User: A tryptophan on a strand of the target, flanked by hydrophobic helices and charged side chains, marks this site. The target is a polymerase nucleotidyl transferase domain-containing protein from Adonisia turfae CCMR0082, and the binder is an 82-residue minibinder.

Target sequence: MSTLEYLRQEKRDEILALAEKHGISNVRIFGSVAREKDTPDSDVDFLINLQEGHGLFDWIHFKQDLEELLNLDIDVWPESNLKPYILPGILADAQPL

Starting binder: SPENRDLPKEDAIEFVGIMQDVIMGYLDAGQDPTRAELKAAIRKALSKYPIYVNFFDANPVTGDALVDLHHRLFKRLKRQRQ

Computed backbone of the complex, before any changes:
């Protein structure tokens, strides 16, 4: 089972529950996991939106909760205000959870 | 309590943008940031909101997570520029 399928099939409901807890929506996967070119030591890259009333601590606590849930190295990035030198590459890979 | 919130969404988004510009500055100069430099930059970007600076200073694990995220962002962007 690939990491991508593991996240989508085995862990999807738990990931979305953590996202809801932190006011996070539109959870997407990008990077090597989304391209299915990851190795066992690859980070898992998540792209998310923050809902109104939520911010920095919700973003970081979501990352930490995902690391505890998944026992993987996790990067989380809010989509809003990502600069033009970053965003297009991320969106090209991004896939819904 | 009416004031138990994180940064408003707009200010969190501004923080993300400030830190991306800081990272790009290191790339443009051909310099790798140290962890101490990233920590100082994060603290400066939060300085408009003393409660969040105090939280950052009081919570080393959360502070280290922010440093790690931005260090990995730097390395990602450096690779893209090869």

How should I read the results?

Reply: Structures and outcomes alike are computed, so every verdict comes from a prediction and none from an experiment. Each mutant is compared with the current lead, initially the starting binder.

User: What does L73D do?

Reply: Leu73, in the binder's fourth helix, rests on that tryptophan, the target's Trp77. The mutant comes out behind in the prediction. Aspartate still touches the ring, but a charge probably suits this nonpolar surface poorly.

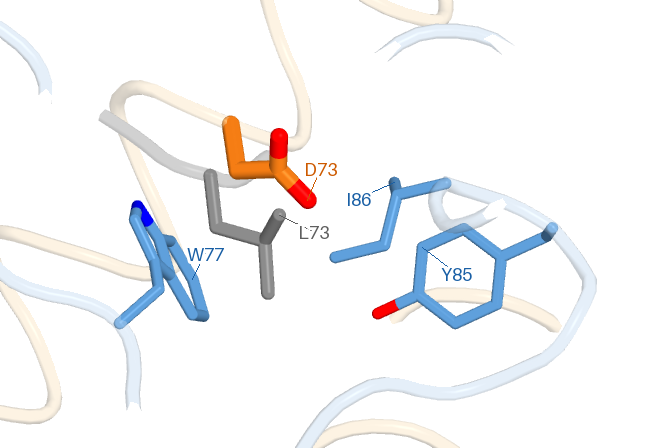
L73D near target Trp77, Tyr85 and Ile86, with the old side chain gray, the new one orange and target residues blue. In every panel, a dashed line is a polar contact in that particular model; only those that persist from model to model count as bonds in the text.

User: What about D6I with Q20W?

Reply: The binder's loop residue Asp6 hydrogen-bonds to the target backbone from Leu56 to Asp58, and its first-helix Gln20 does so at Asn81 and Lys83. The pair comes out far behind, with no reliable placement. Neither replacement can reproduce those bonds, though their effects cannot be separated.

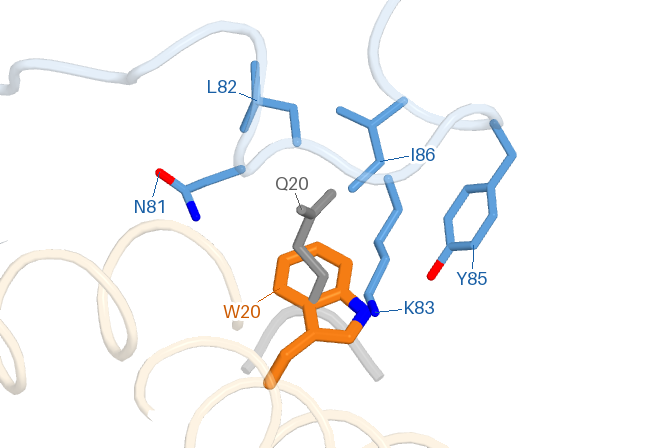
Q20W near target Asn81, Lys83 and Tyr85.

User: And G17E?

Reply: Gly17, in the binder's first helix, grazes target Asn81 and Lys83. The prediction puts this mutant behind. Glutamate lies against Lys83 without a salt bridge, and binder Ile13 loses its backbone hydrogen bond to Asn81. A side chain here may crowd the target loop.

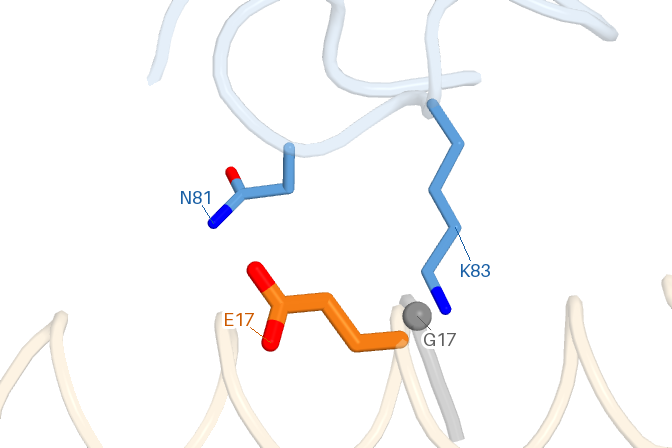
G17E beside target Asn81 and Lys83.

User: How does V61P fare?

Reply: Binder Val61, in the fourth helix, only brushes target Gln64. Proline comes out behind, and the model cannot settle on a pose. So faint a contact explains little; proline may instead distort the binder's backbone.

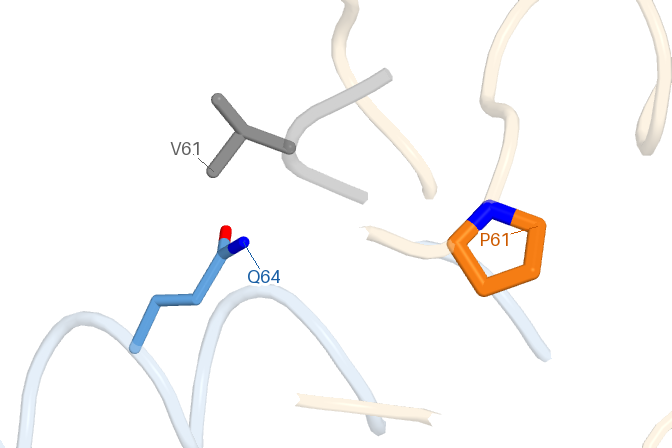
V61P near target Gln64, with the mutant laid onto the earlier pose.

User: What if G17K and Q20Y come together?

Reply: They replace the glycine and glutamine facing the target's Asn81 and Lys83. This mutant lands far behind in the prediction, without a dependable pose. Crowding, repulsion from Lys83 and lost hydrogen bonds could all contribute.

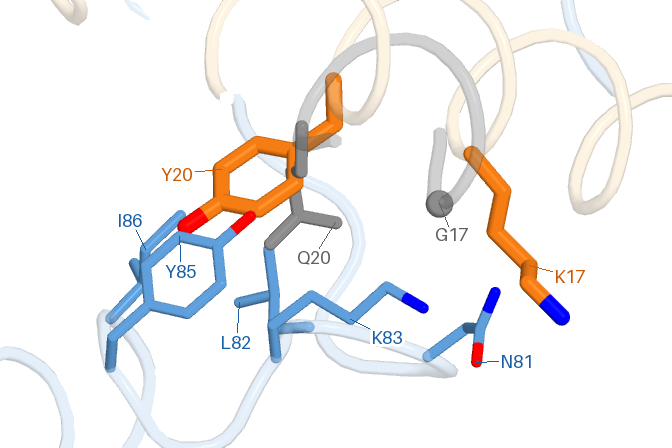
Q20Y and G17K near target Asn81, Lys83 and Tyr85, with the mutant laid onto the earlier pose.

User: Does L7F change anything?

Reply: Leu7, in the binder's opening loop, skims target His54 and Gly55. The mutant comes out level with the current lead. Phenylalanine also makes only glancing contact, suggesting a peripheral position.

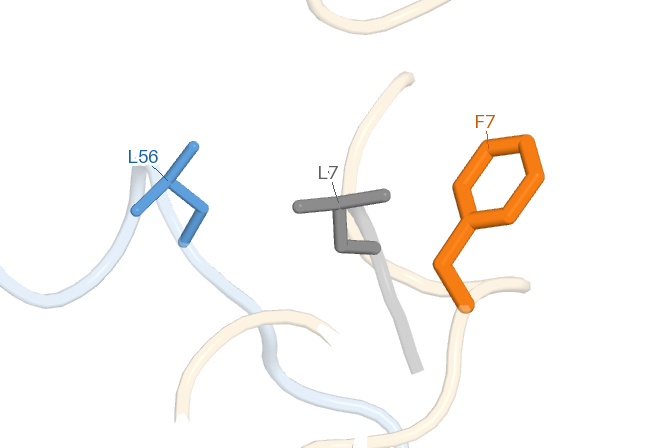
L7F near target Leu56.

User: What happens with D6K?

Reply: This reverses the charge of binder Asp6, which bonds to the target backbone close to the likewise negative Asp58. The prediction is about even. Lysine holds no stable contact, while the binder's fourth helix gains contacts with target Phe57 and Gln64. These may compensate, or the aspartate may contribute little overall.

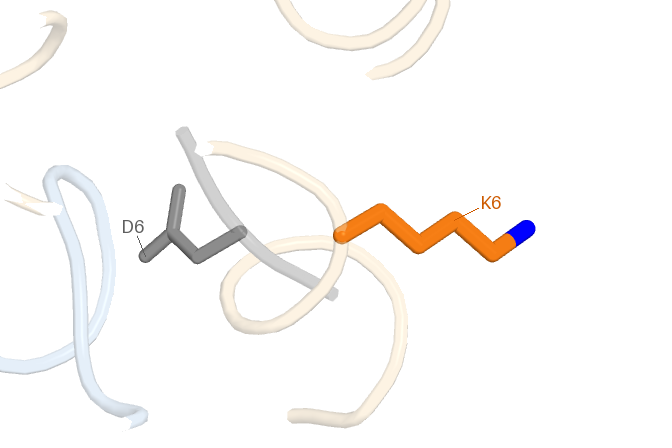
D6K, with the old binder laid onto the new pose and no target residue close enough to draw.

User: And R76H?

Reply: Arg76, in the binder's fourth helix, leans on target Phe30 and forms a salt bridge with Asp45. Histidine comes out behind, with its docking uncertain. Being shorter and mostly neutral, it probably lacks the reach and charge for that job.

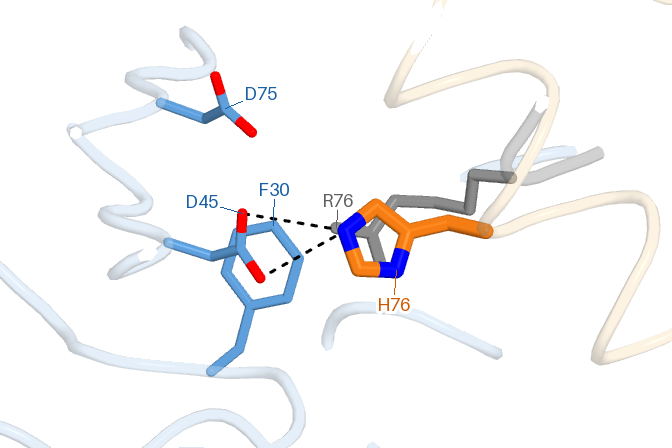
R76H near target Phe30, Asp45 and Asp75.

User: What about D21S with L77R?

Reply: Binder Asp21, in the first helix, pairs with target Lys83, while binder Leu77, in the fourth, sits against Ile86. Together the edits come out far behind, and no trustworthy pose emerges. Losing the salt bridge, putting charge against isoleucine, or both could be responsible.

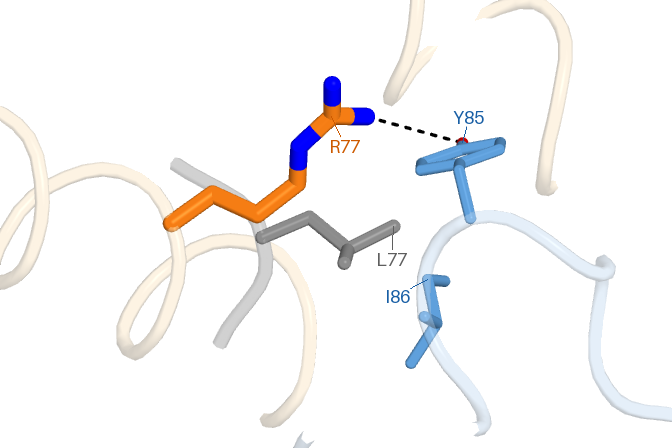
L77R near target Tyr85 and Ile86.

User: How does R72H do?

Reply: Arg72, in the binder's fourth helix, forms salt bridges with target Asp43 and Asp75 but lies near the positive Lys63. The mutant comes out ahead in the prediction and becomes the current lead. Histidine hydrogen-bonds to both aspartates, plausibly keeping the polar partners while easing repulsion from Lys63.

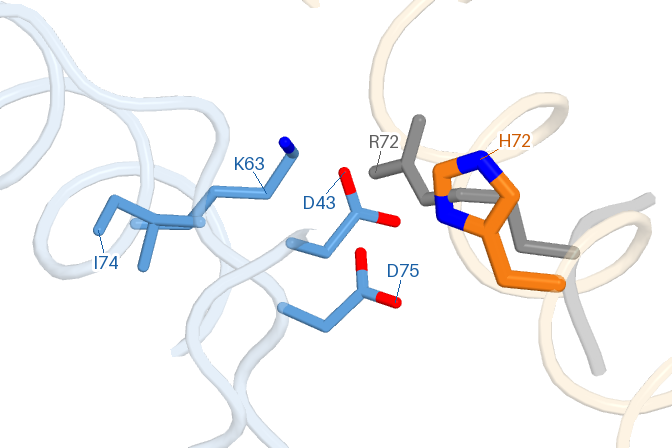
R72H among target Asp43, Lys63 and Asp75.

User: What does L69W do on that background?

Reply: Leu69, in the same binder helix, nestles among target Trp59, Lys63, Asp75 and Trp77. Tryptophan comes out behind. It reaches Ile60 and hydrogen-bonds to the Val76 backbone, but gives up Lys63 and Asp75, and binder His72 loses its bond to Asp43. The larger ring seems to unsettle the surrounding fit.

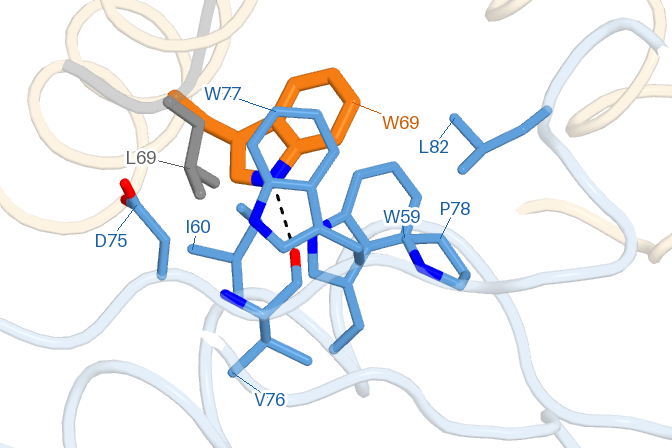
L69W among target Trp59, Ile60, Val76 and Trp77.

User: And G17E combined with L66K?

Reply: In the current lead, binder Gly17 makes a backbone hydrogen bond to target Lys83, and fourth-helix Leu66 contacts target Ile60. The prediction leaves the pair far behind, with no convincing placement. G17E was already unfavorable in the starting binder, and lysine against a hydrophobic patch may add to the cost.

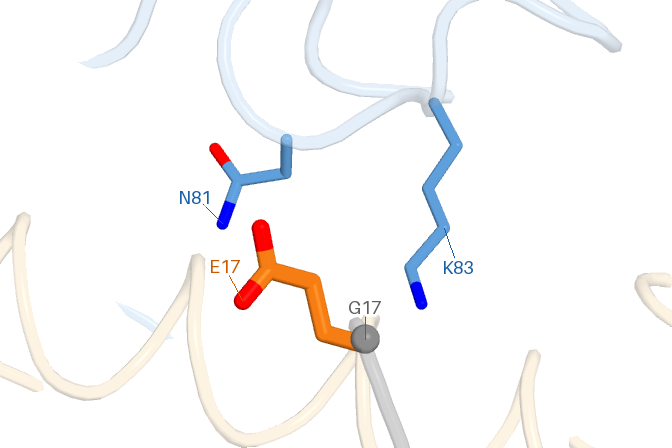
G17E near target Asn81 and Lys83, with the mutant laid onto the earlier pose.

User: What about F15Y with F55Y?

Reply: Binder Phe15, in the first helix, touches target Leu56 and Trp59, and binder Phe55, in the third, touches Phe57. This mutant comes out far ahead and is now the current lead, keeping R72H. Both tyrosines rest on Leu56, while binder Ala65 gains contact with target Ile60 and binder Leu66 with Trp59. Neither hydroxyl shows a hydrogen bond to the target, so repacking may explain the gain, which cannot be assigned to either edit alone.

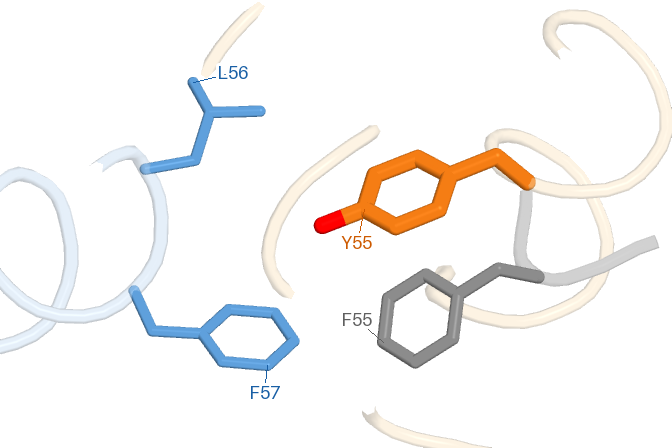
F55Y near target Leu56 and Phe57, with the old binder laid onto the new pose.

User: How do R5V and L69R fare together?

Reply: The binder's loop residue Arg5 just grazes target Phe57, while its Leu69 still sits among Trp59, Lys63, Asp75 and Trp77. They come out far behind in the prediction. Valine remains marginal; arginine keeps the tryptophans and bonds to the Val76 backbone, but loses Lys63 and Asp75. Partly burying its charge is the likelier problem, though the edits are not isolated.

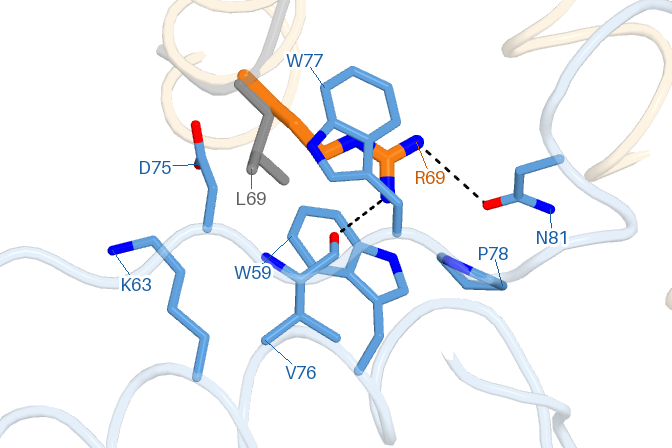
L69R among target Trp59, Lys63, Val76 and Trp77.

User: What does D6E do?

Reply: Binder Asp6 now hydrogen-bonds to the backbone of target Leu56 and Phe57. The mutant comes out neither ahead nor behind. Glutamate keeps those bonds and stays near Asp58, so the extra length seems to matter little.

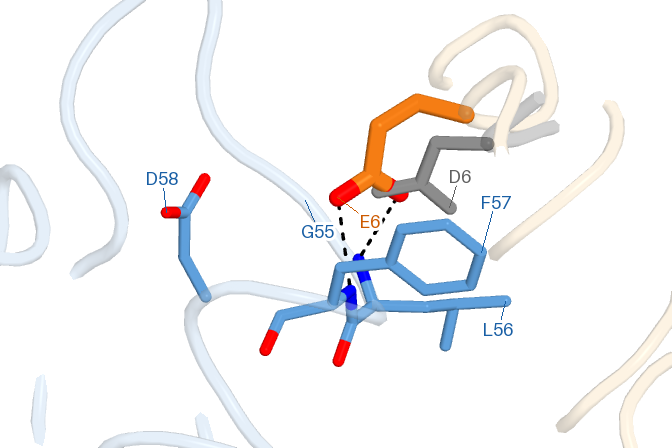
D6E beside target Gly55, Leu56, Phe57 and Asp58.

User: And R5K?

Reply: Binder Arg5 has only its faint contact with target Phe57. The prediction is essentially unchanged. Lysine preserves the charge and the same light touch, as expected at the rim of an interface.

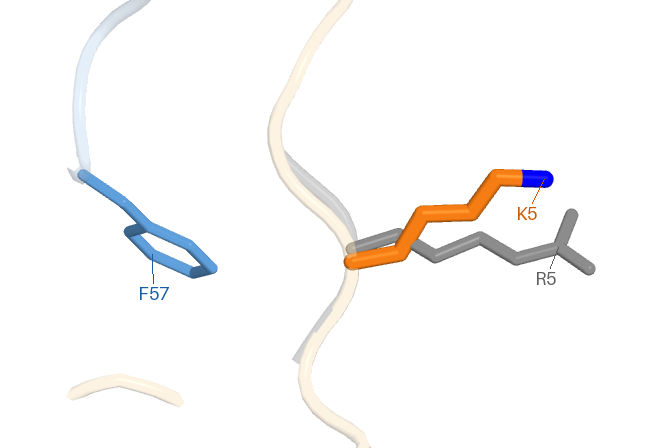
R5K near target Phe57.

User: Which design is best overall?

Reply: The one carrying R72H, F15Y and F55Y. It comes out far ahead of the start, with a confidently predicted interface, though real binding is unknown.

Its sequence: SPENRDLPKEDAIEYVGIMQDVIMGYLDAGQDPTRAELKAAIRKALSKYPIYVNYFDANPVTGDALVDLHHHLFKRLKRQRQ

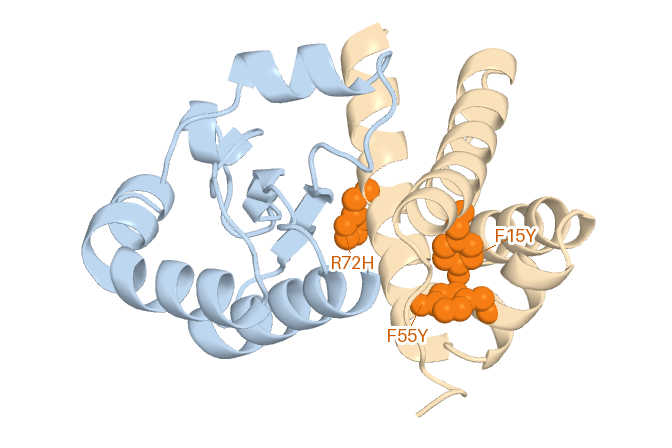
The whole final complex, with the target pale blue, the binder pale orange and side chains that differ from the start as orange spheres.

User: So what does this target want from a binder?

Reply: The predictions favor a hydrophobic core with well-placed polar partners around it. Binder leucines at 66, 69, 73 and 77 cover the target's Trp59, Ile60, Trp77 and Ile86, and tyrosines at 15 and 55, favored as a pair, meet Leu56.

Around that core, they favor histidine at binder position 72 for target Asp43 and Asp75, and arginine at 76, which in the final model touches Phe30 and pairs with Asp93. Facing the target's Lys83 loop, they favor glycine at 17, glutamine at 20 and aspartate at 21, although the last two were changed only alongside other edits.

Binder positions 5 to 7 tolerate the single edits tried. The predictions argue against charge in the leucine core, tryptophan at 69, proline at 61 and added bulk at 17 or 20.